The target is a DUF1858 domain-containing protein from Alphaproteobacteria.

Target sequence: MPEPILSMIVADLMNAEPETVPVFVRNRMACPGCVMAPFMTVREAAREYGLKPEALAAELAEAMAGEDVGPEARSPALP

Starting minibinder sequence: SMAWFYQALDLMSDDEKEESYRRQARMLGAESPDEVKRKLLELARESGVSVDEVAEMFDILMERIEARRAQ

Here is the predicted structure of the unmutated complex.
Amino acid sequence: MPEPILSMIVADLMNAEPETVPVFVRNRMACPGCVMAPFMTVREAAREYGLKPEALAAELAEAMAGEDVGPEARSPALP
Amino acid sequence: SMAWFYQALDLMSDDEKEESYRRQARMLGAESPDEVKRKLLELARESGVSVDEVAEMFDILMERIEARRAQ
């Protein structure tokens, strides 16, 4: 659900889920290249850039589920 | 791991990298790269974030900004 993502630190999320990096960049959130990412939650970052926190969380969730399928149509983890 | 940082920098334009530095400076109330770095490292210590990784990220960002401006 979006609420757990909003409480995550931006850098921790990107570190754990590399698929989320393009989401932050395309939303013009310079924080991915900003060294402040380790210190801000997703919610705080959304607020700094005037984005709806819940909409950003939904984009992030889609990327983590593989819906934003840049390199592959399915999860890269295969059994 | 710093893979997300390198990935982000590769996706960002030169202007976006420079704006990122300036926004960090404004958020920290700092007026020079040395002061920005010092404050970032203090935040890393207080937050339990790797000081070495934060230092390296800042140095890489500045290197990318300055390499492009030198052209």

All structures and outcomes below reflect how a predictive model sees the interface, and none has been measured in a laboratory.

## Variant 1: M12S

Binder Met12, in the loop after helix 1, lies against target Ala30 and Gly33. Shortening it to serine is predicted to be neutral, so the starting design remains the reference, the running best on which each variant is built. Ser12 only grazes target Val25 and Pro32, while binder Arg23 gains a salt bridge to target Glu48 and a hydrogen bond to Tyr49, which may offset the lost packing.

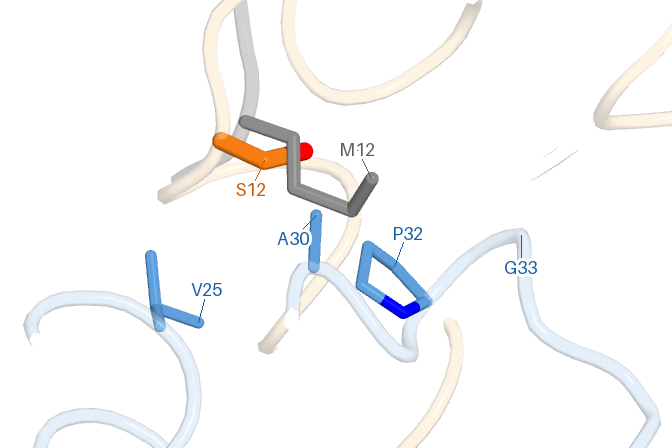
M12S near target Val25, Ala30, Pro32 and Gly33, with the old side chain gray, the new one orange and target residues blue. In every panel, a dashed line is a polar contact in that particular model; the text follows the consensus of the predictions, so the two can differ.

## Variant 2: V54L

In helix 4, binder Val54 touches target Val35. With leucine here, predicted binding is essentially unchanged, and the edit is not kept. Leu54 reaches both Val35 and target Phe39, and the Arg23 salt bridge appears again. Binder Ala44 loses Phe39, however, suggesting that packing is merely redistributed.

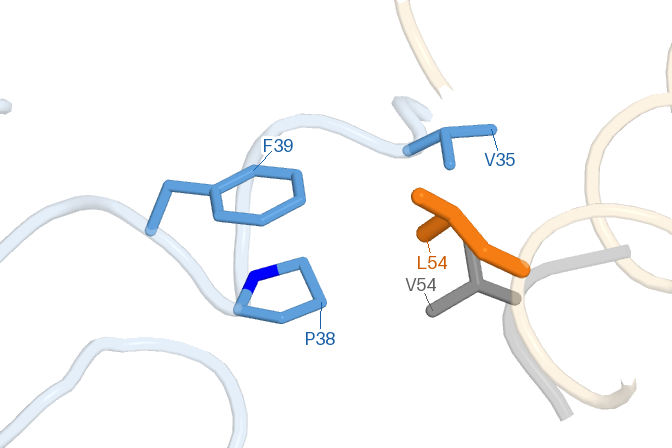
V54L beside target Val35, Pro38 and Phe39.

## Variant 3: W4D

Binder Trp4, in helix 1, rests against target Ala11, Met14, Asn15, Pro32 and Ala37. Aspartate makes the modelled interaction much weaker, and the reference stands. The variant cannot be placed reliably on the target, probably because a small, charged side chain cannot cover the largely nonpolar patch occupied by the indole ring.

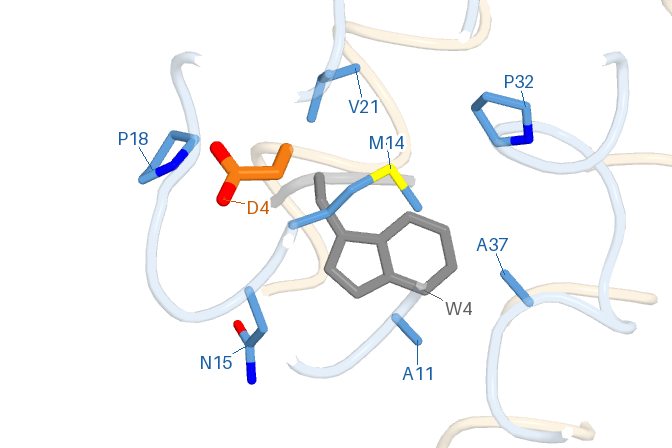
W4D laid onto the reference pose, among target Ala11, Met14, Asn15, Pro32 and Ala37.

## Variant 4: L61E

Leu61 of binder helix 4 makes only glancing contact with target Gly33. Glutamate leaves predicted binding about the same and is not adopted. Glu61 brushes target Val35, and binder Phe5 loses its contact with Gly33. The position seems peripheral enough to accommodate a charge.

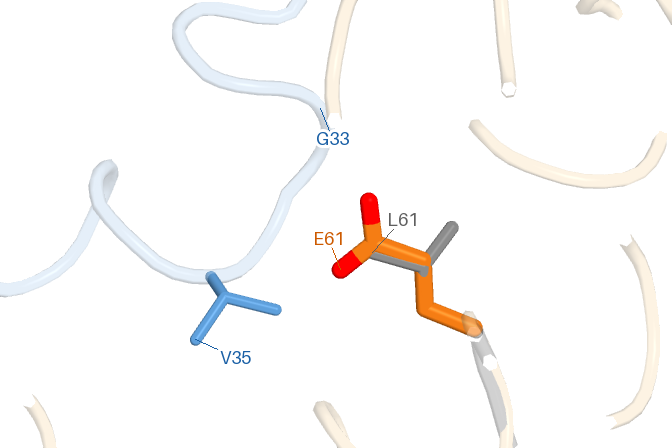
L61E with target Gly33 and Val35.

## Variant 5: Q7A and R22E

Binder Gln7, in helix 1, contacts target Val21, whereas Arg22, in helix 2, has no consistent partner on the target. Together the edits are predicted to be neutral, and neither is retained. Ala7 scarcely reaches Val21. Binder Arg23 gains its salt bridge to Glu48, but Ser20 loses a hydrogen bond to the backbone of target Gly33, and Val54 parts from target Val35. These small changes may cancel.

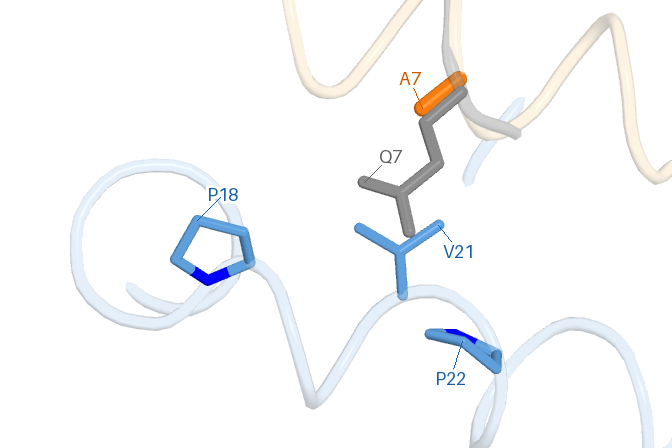
Q7A near target Pro18, Val21 and Pro22.

## Variant 6: V54F

This edit puts an aromatic ring in place of binder Val54, next to target Val35. Predicted binding is weaker, so valine stays. No dependable bound arrangement emerges, but the tolerance of leucine suggests that phenylalanine is too bulky or rigid for the space.

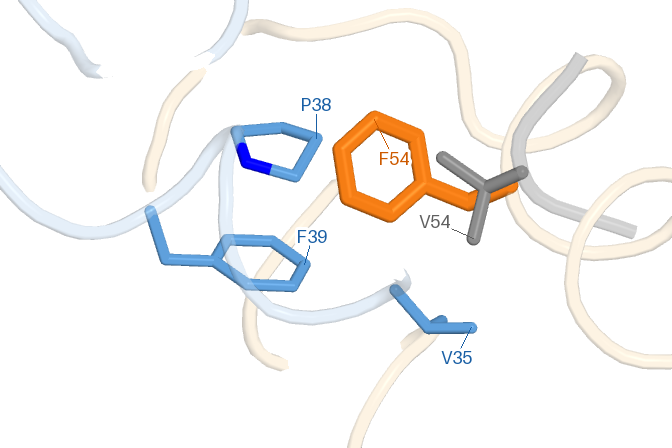
V54F alongside target Val35, Pro38 and Phe39.

## Variant 7: A8Q and V54I

Binder Ala8, in helix 1, touches target Pro32, and Val54 touches target Val35. With both enlarged, the modelled interaction is about as strong as before, and the reference is unchanged. Gln8 meets target Val21, Val25 and Gly33, while Ile54 shifts to Pro38 and Phe39. Binder Arg23 gains polar contacts, but Trp4 loses target Pro32 and Met12 loses Gly33. The interface appears to trade contacts, although the effects of the two edits cannot be separated.

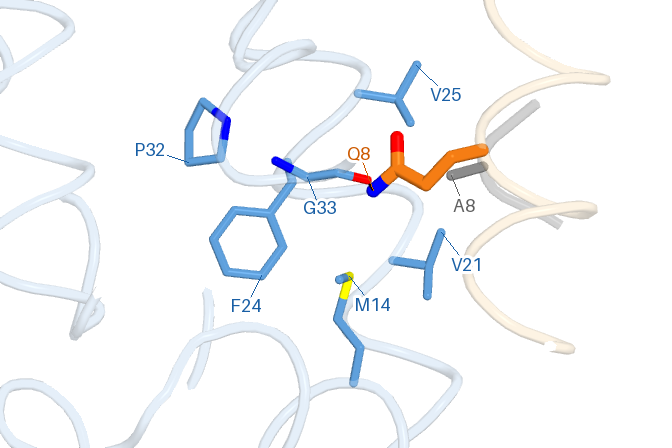
A8Q among target Val21, Val25, Pro32 and Gly33.

## Variant 8: Q24I

Gln24, in binder helix 2, lies against target Cys34, Val35 and Met36 and hydrogen-bonds to the Val35 backbone. Isoleucine is predicted to be beneficial, and this variant becomes the reference. Ile24 gives up the hydrogen bond but keeps Val35 and Met36. Helix 1 also resettles, with binder Trp4 and Phe5 meeting target Cys34 as contacts with Pro32 and Gly33 are shed. A branched hydrocarbon plausibly suits these nonpolar neighbours better than an amide, which is costly to remove from water.

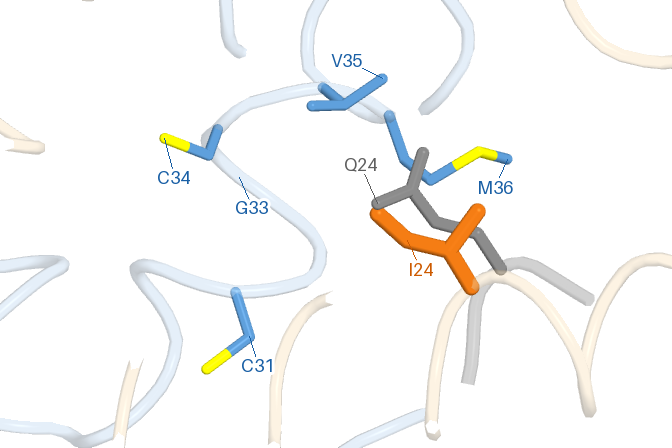
Q24I beside target Cys34, Val35 and Met36.

## Variant 9: V54W

In the new reference, binder Val54 leans on target Phe39. With tryptophan, predicted binding is far weaker, and the edit is discarded. As with phenylalanine, the binder's placement becomes uncertain. The series points to a site that accepts aliphatic side chains but lacks room for aromatic rings.

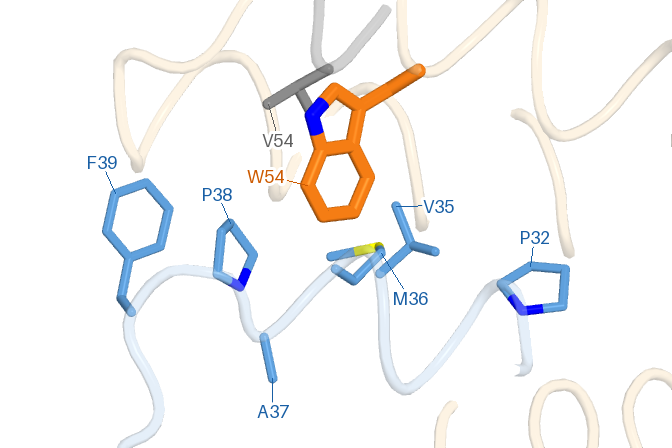
V54W near target Val35, Met36, Pro38 and Phe39.

## Variant 10: W4L

Binder Trp4 now spans target Ala11, Met14, Asn15, Cys34 and Ala37. Leucine is predicted to be strongly deleterious, and tryptophan is retained. The variant yields no trustworthy complex. Since leucine and aspartate fare alike, hydrophobicity alone seems insufficient, and the broad, flat indole probably matters.

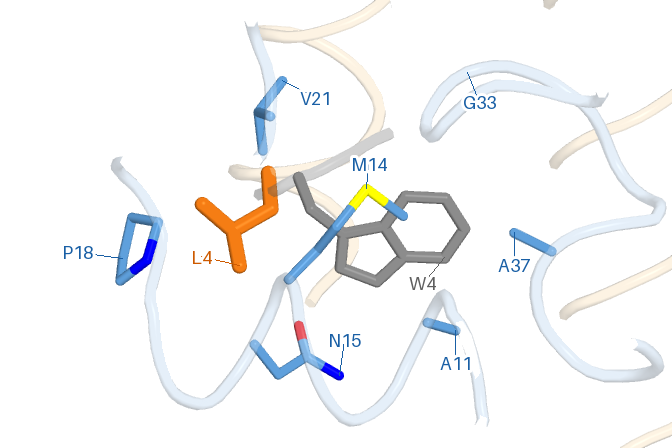
W4L among target Ala11, Met14, Asn15 and Ala37.

## Variant 11: A44E

Ala44, in binder helix 3, sits against target Phe39. The modelled interaction gets weaker with glutamate, which is not carried forward. Despite its length, Glu44 hardly engages Phe39. A methyl group likely fits beside the ring better than a carboxylate that needs to stay hydrated.

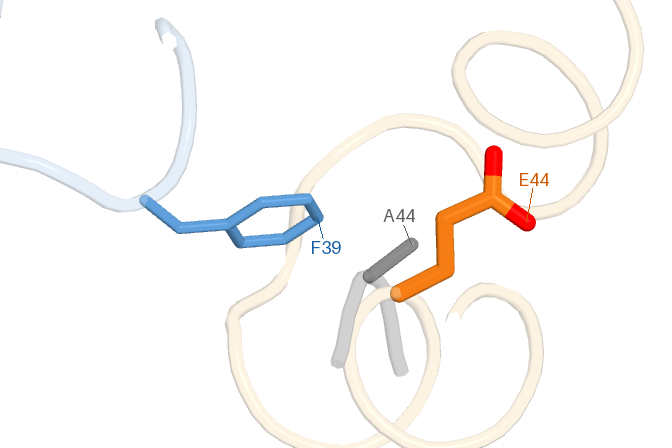
A44E next to target Phe39.

## Variant 12: E16L and S47R

Binder Glu16, in helix 2, forms a salt bridge with target Arg28, and Ser47, in helix 3, touches target Phe39. Predicted binding is stronger with the pair, and both edits enter the reference. Leu16 lies along Arg28 and target Ala30, while Arg47 keeps the Phe39 contact and adds a hydrogen bond to its backbone. Binder Met12 also gains packing against target Val25, and Ser20 against Ala30. The added nonpolar contact, the hydrogen bond or both could be responsible, as neither edit is tested alone.

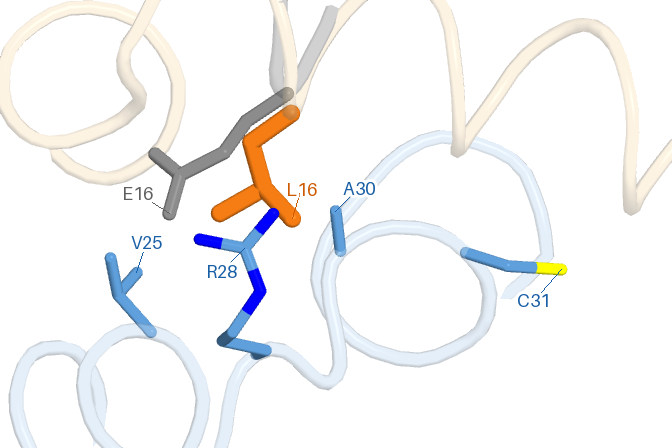
E16L with target Val25, Arg28, Ala30 and Cys31.

## Variant 13: R23H

In this reference, Arg23 of binder helix 2 contacts target Cys31 and Tyr49, hydrogen-bonds to Tyr49 and forms a salt bridge with Glu48. Histidine is predicted to be neutral, so arginine remains. His23 hydrogen-bonds to Glu48 and rests against both it and Tyr49, apparently an adequate substitute for the charge pair.

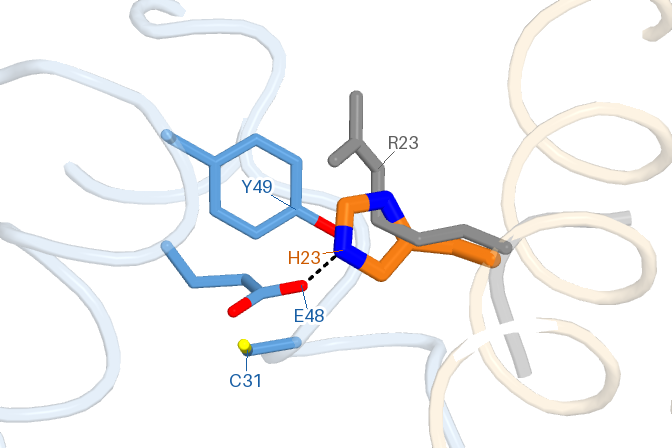
R23H near target Cys31, Glu48 and Tyr49.

## Variant 14: Q7Y

Binder Gln7 now touches target Val21 and hydrogen-bonds to the backbone of Pro18. With tyrosine the modelled interaction gets stronger, and the variant takes over as the reference. Tyr7 loses the hydrogen bond but covers target Pro22 as well as Val21. Aromatic rings pack well against proline, which may explain a gain not seen in the variant carrying alanine here.

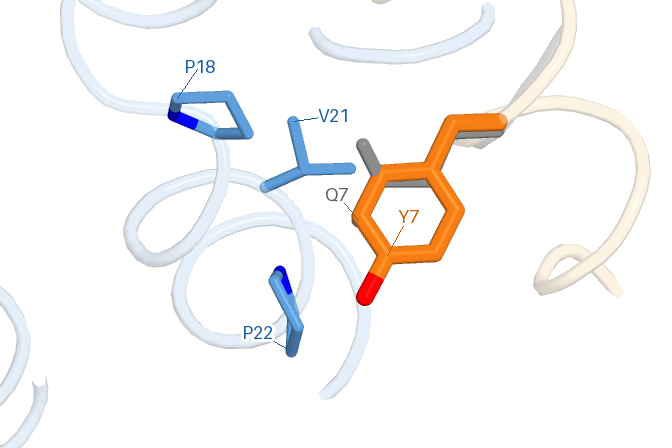
Q7Y beside target Pro18, Val21 and Pro22.

## Variant 15: M12R

Binder Met12 now contacts target Val25 and Ala30. Arginine makes predicted binding much weaker and is rejected. Arg12 leaves Val25 but hydrogen-bonds to the target backbone at Ala30 and Gly33, and binder Leu61 gains target Cys34. The contacts alone do not explain the drop. Because serine was tolerated in the starting design, partial burial of a large charged group is a likelier cause than the loss of methionine.

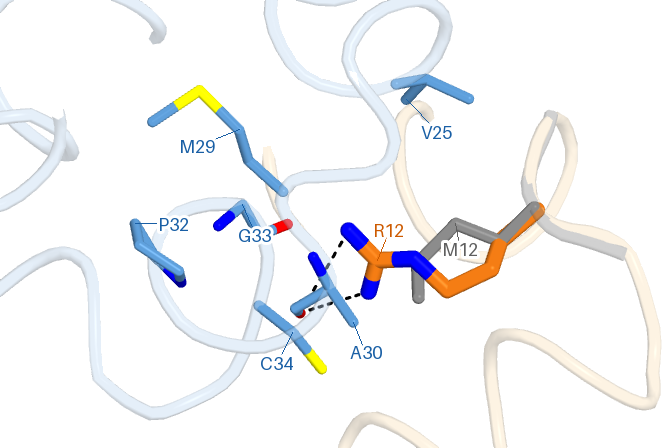
M12R among target Val25, Ala30, Gly33 and Cys34.

## Variant 16: S20F

Ser20, in binder helix 2, sits close against target Ala30. Phenylalanine is predicted to be highly deleterious, and serine is kept. The ring reaches target Arg28, Met29, Ala30 and Gly33, but binder Asp15 loses its salt bridge with Arg28, Leu16 loses Ala30, and Met27 loses target Met40. The added bulk may wedge helix 2 away from the surface.

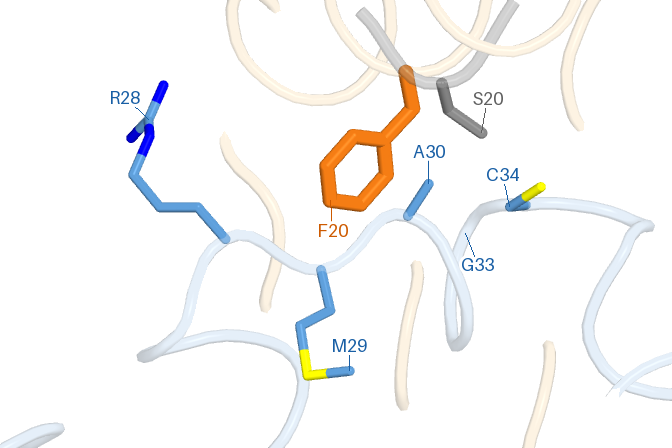
S20F with target Arg28, Met29, Ala30 and Gly33.

## Variant 17: S1Y

Ser1, at the binder's amino terminus, only skims target Asn15. With tyrosine, the modelled interaction gets far weaker, and the reference holds. Tyr1 makes the same marginal contact, so the contacts offer no explanation.

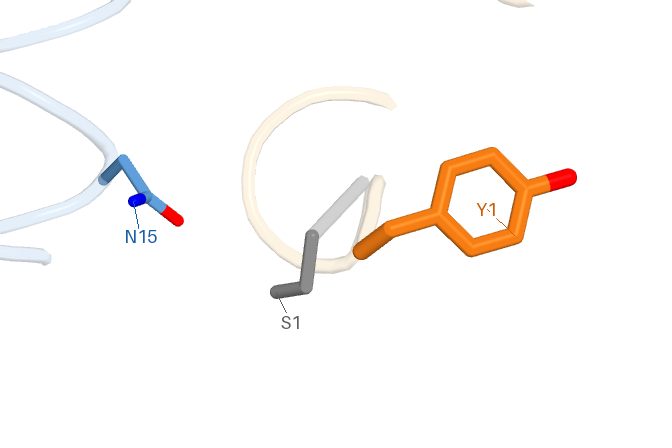
S1Y next to target Asn15.

## What the predictions favor

The best design overall is variant 14, which carries Q7Y, E16L, Q24I and S47R. Its predicted binding is far stronger than that of the starting design, and its interface is modelled with confidence.

Final sequence: SMAWFYYALDLMSDDLKEESYRRIARMLGAESPDEVKRKLLELARERGVSVDEVAEMFDILMERIEARRAQ

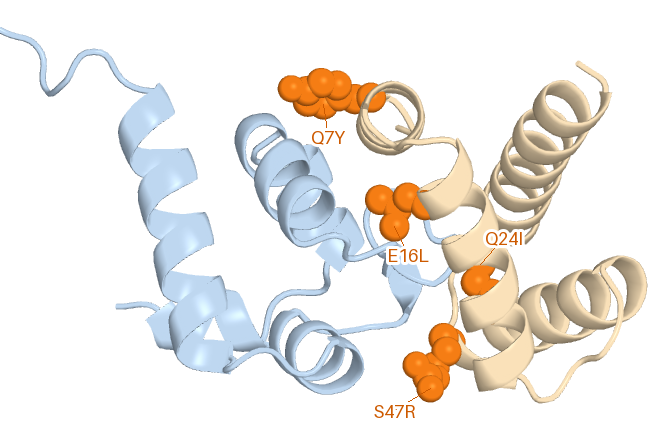
The final complex, with the target pale blue, the binder pale orange and side chains that differ from the start as orange spheres.

The predictions favor a largely nonpolar binding face with closely fitted side chains. On helix 1, they call for tryptophan at position 4, against target Ala11, Met14, Asn15 and Ala37, and tyrosine at position 7, over target Val21 and Pro22. The target stretch from Val35 to Phe39 is best met by isoleucine at binder position 24, a small nonpolar residue at 44 and a modest aliphatic one at 54, with Leu40, Leu43, Val49 and Met57 completing the packing.

Polar contacts border this core. Binder Asp15 and Glu19 pair with target Arg28, and either arginine or histidine at position 23 serves target Glu48 and Tyr49. Binder Leu16 and Arg47 are favored as a pair, the former beside target Arg28 and Ala30 and the latter bonded to the Phe39 backbone.

Within the binder, the predictions disfavor replacing Trp4 with leucine or aspartate, placing aromatic rings at positions 20 or 54, and introducing arginine at 12 or glutamate at 44. They also disfavor tyrosine at position 1, for reasons that remain unclear. New contacts appear to help only when the side chain suits the size and polarity of its site.